The binder covers one flank of its target, a heavy-metal-associated domain-containing protein from Eubacteriales: an exposed strand edge, the helix beside it and part of the neighboring sheet. A short strand of this 79-residue minibinder pairs with that edge, while two of its helices rest against the sheet.

Target sequence: MKAVLKVSGMNDSTDIREIQNVISEIEGIIASEVALKKKEVTIIYNNMYVELESIIGRIEDLGYTVI

Starting binder sequence: SRPGFVEDALEALREFFGRSLEEDSNVDPKDPEVAGIGIVKESLKEKLGEPVELSEEEKQIARELTKEVLAEVEALANQ

Here is the predicted structure of the unmutated complex.
């Protein structure tokens, strides 16, 4: 599965590191990419292990808003 | 393997991993060879409009192409 999330609140490389660290902890994540200028997080994941809503919840728990 | 698989896989892998060369972007593949297979599958799914299963031969090709693409990206990053 592939998801492209619009994420507000990402301003610098610290935000990239924080978001990708929490994503990497989730079972079923295959790869991620963050593009600050686009305000986008792209996630490749196996939906047998994780639902997209769970991934979004982890990002929002850090203080970002997923649109 | 299906016709044009190598070309399609290379395109998908270069597009995804090449994003790491862009300013203000970062790519985290976790396990690169596993990621390569997943990236190719999702790219083919977008192109074909339905989920795609890869043969064991196609998976091995994707792993080898992933190694090649990562080496290309690293070389470009050092220019």
């Amino acid at each position: 599965m592939k998801a492209v999330l619009k994420v507000s609140g990402m301003n610098d490389s610290t935000d990239i590191r924080e978001i990708q660290n929490v994503i990497s902890e989730i079972e079923g994540i295959i790869a991620s990419e963050v593009a600050l200028k686009k305000k986008e997080v792209t996630i490749i994941y196996n939906n047998m292990y994780v639902e997209l809503e769970s991934i979004i919840g982890r990002i929002e728990d850090l203080g970002y808003t997923v649109i | 393997s299906r016709p044009g698989f190598v070309e399609d896989a290379l395109e998908a892998l270069r597009e995804f991993f090449g994003r790491s060369l862009e300013e203000d972007s970062n790519v985290d593949p976790k396990d690169p060879e596993v990621a390569g297979i997943g990236i190719v599958k999702e790219s083919l799914k977008e192109k074909l409009g339905e989920p795609v299963e890869l043969s064991e031969e196609e998976k091995q090709i994707a792993r080898e192409l992933t190694k090649e693409v990562l080496a290309e990206v690293e070389a470009l990053a050092n220019q």

All structures and outcomes here are computed rather than measured, so real binding may differ. Each step mutates the working design, the best so far, beginning with the starting sequence. Residues belong to the binder unless marked as the target's.

## Step 1: D24S and D28F

D24 packs against target L36 and shares a backbone hydrogen bond with it, while D28 pairs its backbone with target S32. Can we make D24S and D28F without losing binding?

Result: No, predicted binding drops. The variant has no reliable placement on the target, so contacts cannot explain the loss.

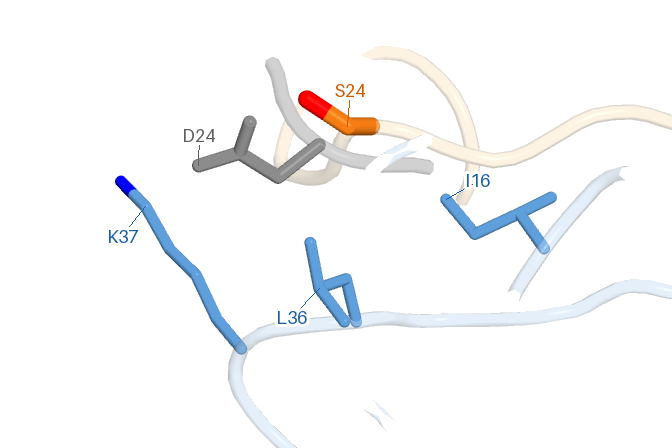
D24S is shown with the old side chain gray, the new one orange, and target I16, L36 and K37 blue. Throughout, dashed lines are the polar contacts of just the one model drawn; the text follows the consensus of the predictions, so the two can differ.

## Step 2: F16E and S25V

F16, in the first helix, lies against target A31, E33 and I44; strand residue S25 grazes target E33, V34 and A35. Do F16E and S25V improve on the working design?

Result: No, computed binding declines. The docking is uncertain, but a charge plausibly suits this partly nonpolar patch less than an aromatic ring does.

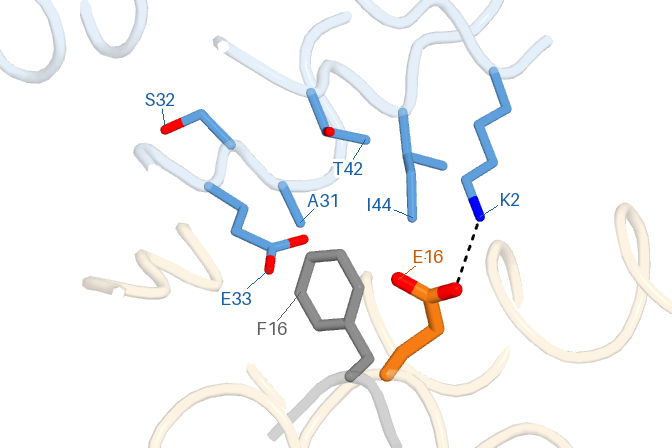
F16E is shown with target A31, E33 and I44.

## Step 3: D24N and A35P

D24 holds target L36 from a loop, and A35, in the second helix, brushes target I30 and A31. Could D24N and A35P boost binding?

Result: No, predicted binding falls sharply, with no dependable bound arrangement. Proline may disturb the helix, although its effect is not isolated.

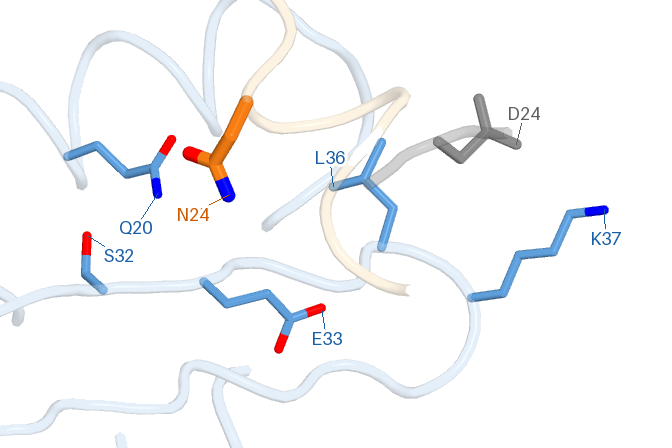
D24N is overlaid on the earlier design's pose, with target L36 and K37.

## Step 4: F16Y and D28S

F16 covers target A31, E33 and I44, and D28 pairs with target S32. Which binds more tightly, the variant with F16Y and D28S or the working design?

Result: The working design, by a wide predicted margin. The new contacts are unresolved; burying tyrosine's hydroxyl is one possible cost.

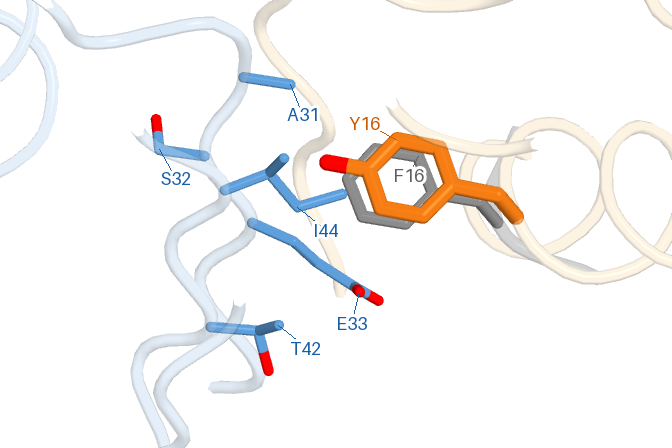
F16Y is shown with target A31, E33 and I44.

## Step 5: N26Y and V27L

In the strand, N26 touches target I16 and hydrogen-bonds to target Q20 and V34, while V27 leans on target E33. Are N26Y and V27L an improvement?

Result: No, the prediction is a setback, and the binder's position is unclear. Tyrosine may be too long to replace asparagine's hydrogen bond to target Q20.

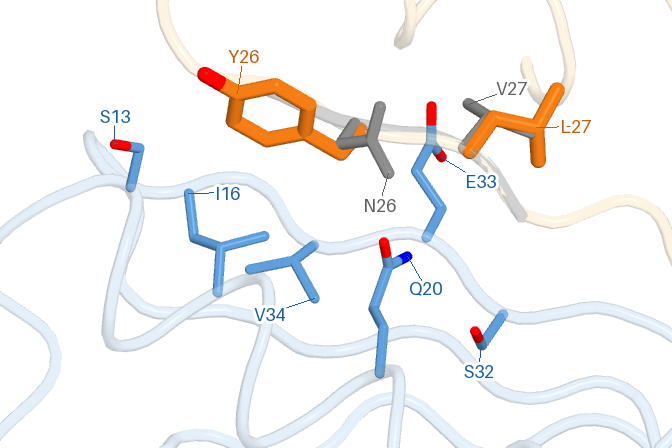
N26Y and V27L are shown with target I16, Q20, E33 and V34.

## Step 6: R19N and D28T

R19, in the first helix, forms a salt bridge with target E33, next to where D28 pairs with target S32. Would R19N and D28T compromise the binder's hold?

Result: Yes, the modelled hold weakens. No trustworthy complex emerges, but neutral asparagine cannot keep the salt bridge, which may contribute.

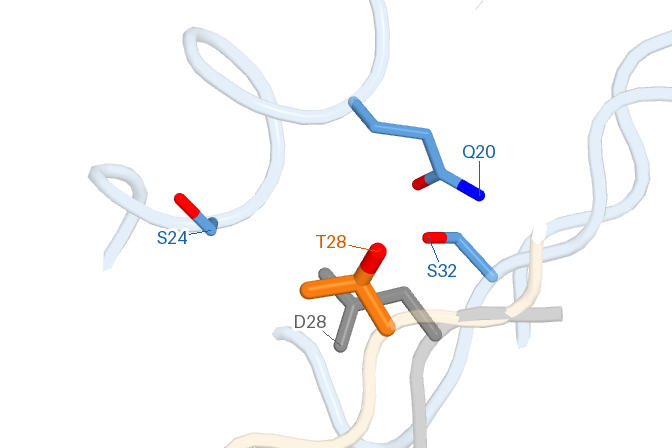
D28T is shown with target Q20, S24 and S32.

## Step 7: D24E and K30R

D24 contacts target L36. Loop residue K30 touches target S24 and I29, hydrogen-bonding to the former's backbone. Can we make D24E and K30R without sacrificing binding?

Result: No, binding is expected to drop, and the contacts become uncertain. Both charges are preserved, suggesting that length or shape matters.

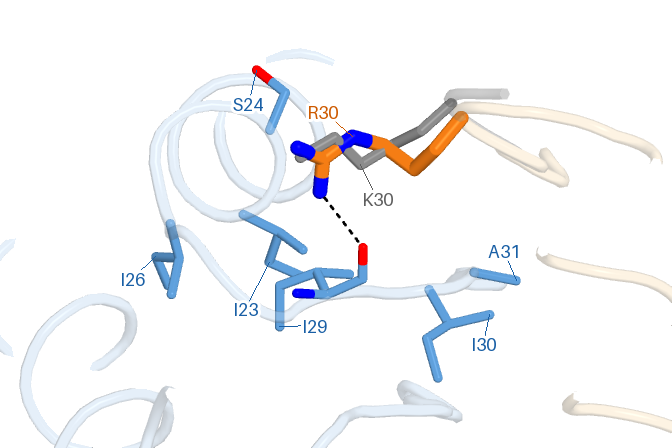
K30R is shown with target S24, I26 and I29.

## Step 8: D28F and E42Q

D28 pairs with target S32. E42, in the second helix, rests against target M1 and K2 and hydrogen-bonds to the methionine's backbone. Does binding improve with D28F and E42Q?

Result: No, predicted binding declines steeply, without a settled docking. Removing negative charge near the target's amino terminus may hurt, though either mutation could be responsible.

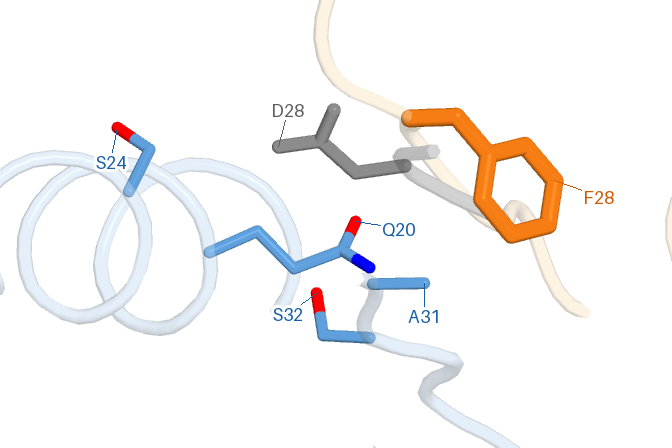
D28F is overlaid on the earlier design's pose, with target Q20, S24 and S32.

## Step 9: R19K and G38E

R19 bridges to target E33 but sits near the like charge of target K2. G38, in the second helix, scarcely reaches target I44. Could R19K and G38E strengthen binding?

Result: Yes, computed binding rises, and both mutations join the working design. K19 keeps the salt bridge while clearing target K2, and E38 packs against target I44. Binder V34 now meets target I30, although N26 leaves target I16. Less repulsion, added packing or both may explain the gain.

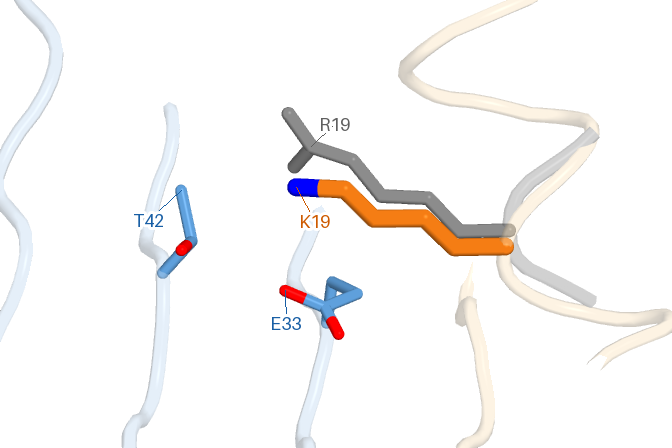
R19K is shown with target E33 and T42.

## Step 10: V27L and D28F

V27 rests on target E33, and D28 pairs with target S32. Which binds more tightly, the working design or its variant with V27L and D28F?

Result: The working design is predicted to bind far more tightly. The variant cannot be placed reliably; perhaps the strand accommodates the extra bulk poorly.

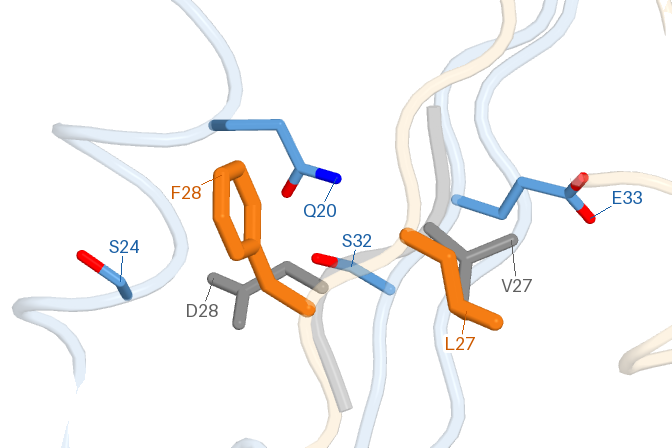
V27L and D28F are shown with target Q20, S24, S32 and E33.

## Step 11: N26H and D28F

N26 hydrogen-bonds to target Q20 and V34, and D28 to target S32. Are N26H and D28F an improvement?

Result: No, modelled binding is weaker. Backbone pairing survives, H26 reaches target I16, and F28 meets target S24. A side-chain hydrogen bond to target Q20 disappears, which may outweigh the new packing.

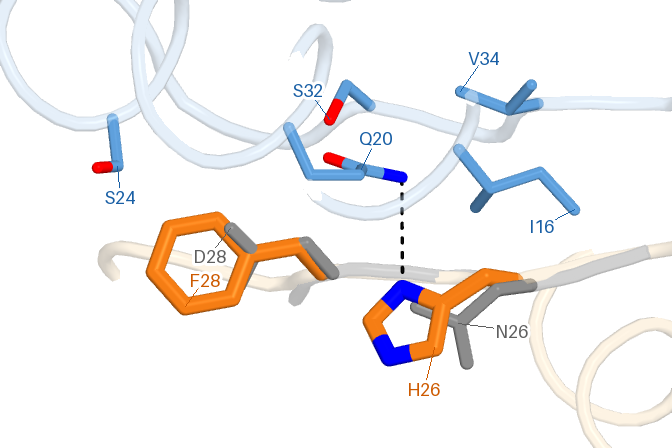
N26H and D28F are shown with target I16, Q20, S24, S32 and V34.

## Step 12: F16Y and D28N

F16 sits on target A31, E33 and I44, while D28 pairs with target S32. Would F16Y and D28N loosen the binder's hold?

Result: Yes, the predicted hold is much weaker, with no clear bound position. Both F16Y variants fare badly, hinting at an unwelcome hydroxyl, but both also change position 28.

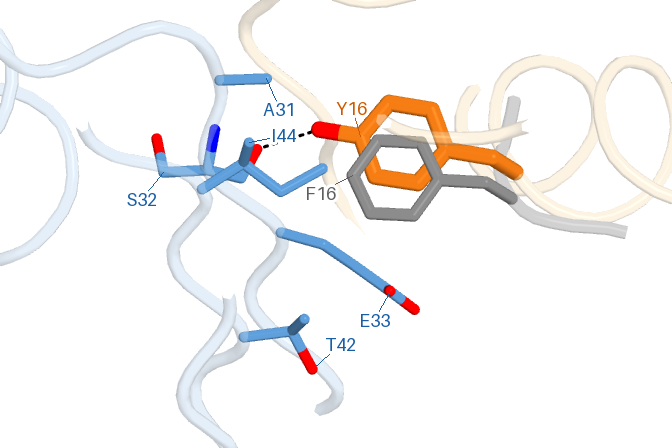
F16Y is shown with target A31, E33 and I44.

## Step 13: N26H and P29Y

N26 hydrogen-bonds to target Q20 and V34, and P29, just past the strand, skims target I30 and A31. Can we make N26H and P29Y without losing binding?

Result: Yes, predicted binding improves greatly, and both mutations are kept. H26 packs against target I16 and Q20 while preserving the hydrogen bonds, and Y29 lies on target A31. Some packing is lost: D24 with target L36, K30 with target I29, and binder V34 with target I30. Histidine's ring offers both surface and polar atoms, which may suit this mixed site. Since N26H also appears in step 11, its companion mutation evidently matters.

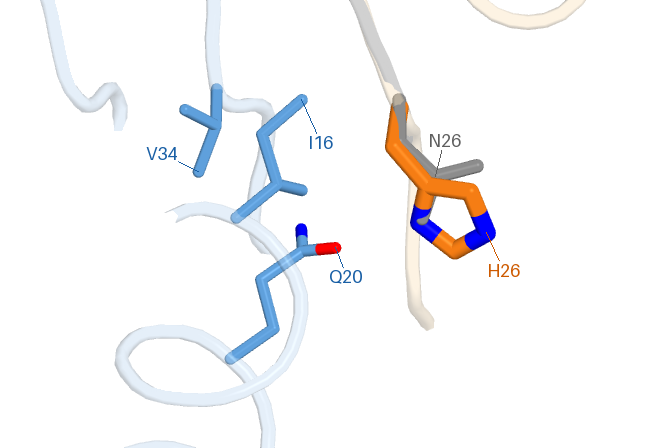
N26H is shown with target I16, Q20 and V34.

## Step 14: D24E and V27H

D24 pairs with target L36 and now touches target K37, while V27 leans on target E33. Do D24E and V27H improve on the working design?

Result: No, computed binding declines sharply. E24 keeps its backbone bond but leaves target K37, and H27 still touches target E33. K19 regains a salt bridge with target E33 and E23 meets target K38, so the contacts hardly explain a loss this large.

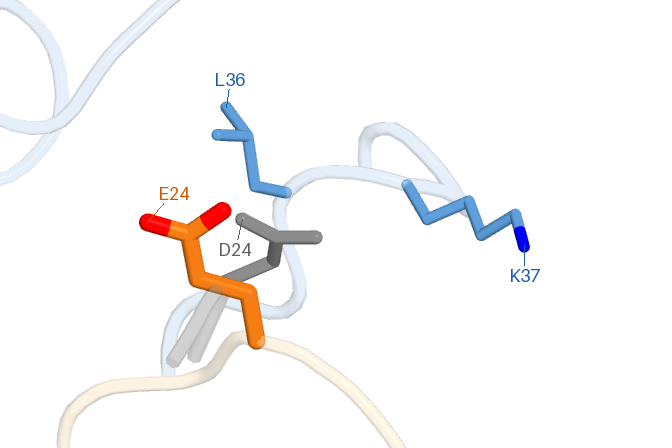
D24E is shown with target L36 and K37.

## Step 15: D24Y and S25N

D24 contacts target L36 and K37, whereas S25 only brushes target E33 through A35. Could D24Y and S25N boost binding?

Result: No, expected binding is reduced. N25 hydrogen-bonds to target E33 and packs against it and target A35, but Y24 gives up the backbone bond and merely grazes target V34. H26 loses its packing and side-chain bond with target Q20, and K19 its packing on target E33. Releasing this end of the strand may unsettle its neighbors.

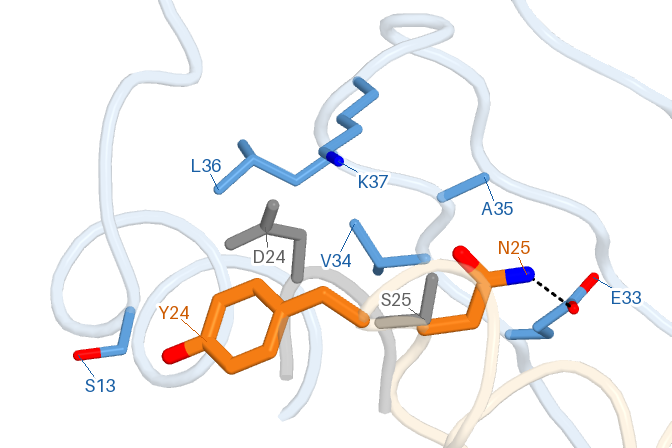
D24Y and S25N are shown with target E33 through K37.

## Step 16: V27L and D28F

V27 touches target E33, and D28 shares a backbone bond with target S32. Which binds more tightly, the current working design or its variant with V27L and D28F?

Result: The variant, according to the prediction, and it becomes the working design. L27 stays on target E33, while F28 keeps the backbone bond and adds packing against target S24 and I29. S25 gains a hydrogen bond to target E33, and I39 reaches target I44 as F16 withdraws from both of those residues. The same pair does much worse in step 10, where only N26H and P29Y are missing, so those mutations may seat the strand to accept larger side chains.

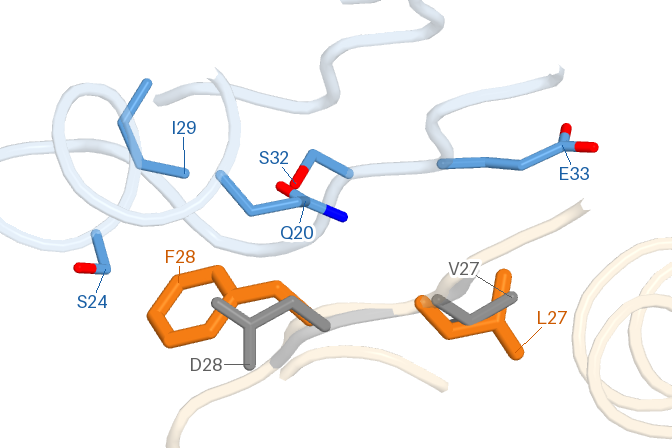
V27L and D28F are shown with target S24, I29, S32 and E33.

## What the target wants

The best design carries R19K, N26H, V27L, D28F, P29Y and G38E. It has a confidently modelled interface and is predicted to bind far better than the start.

Final sequence: SRPGFVEDALEALREFFGKSLEEDSHLFYKDPEVAGIEIVKESLKEKLGEPVELSEEEKQIARELTKEVLAEVEALANQ

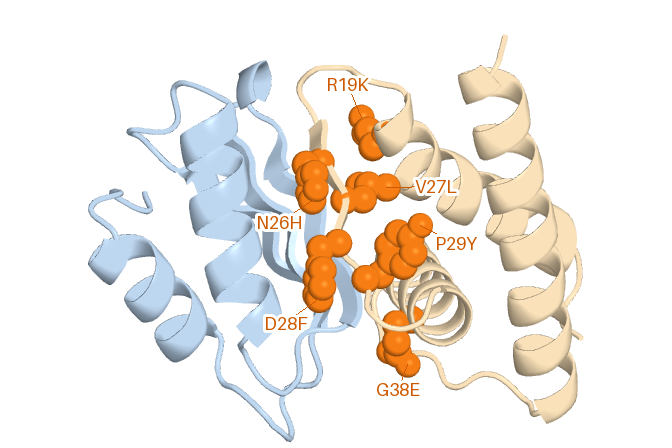
The final complex shows the target in pale blue, the binder in pale orange and the mutated side chains as orange spheres.

The predictions favor backbone pairing from binder positions 24, 26 and 28 to target L36, V34 and S32. Along this stretch they prefer aspartate at 24, a hydrogen-bonding histidine at 26 against target I16 and Q20, and tyrosine at 29 over target A31. With those present, nonpolar leucine at 27 and phenylalanine at 28 are favored together.

From the helices, the preferred design places phenylalanine at 16 on target A31, lysine at 19 beside target E33, and E38 and I39 on target I30 and I44. Acidic E42 and E46 engage the target's first residues, with E46 bridging to target K2.

The predictions discourage replacing D24 or F16, neutralizing position 19 or 42, and putting proline at 35, although each warning rests on paired mutations. They also argue against adding bulk at 27 and 28 before H26 and Y29 are in place.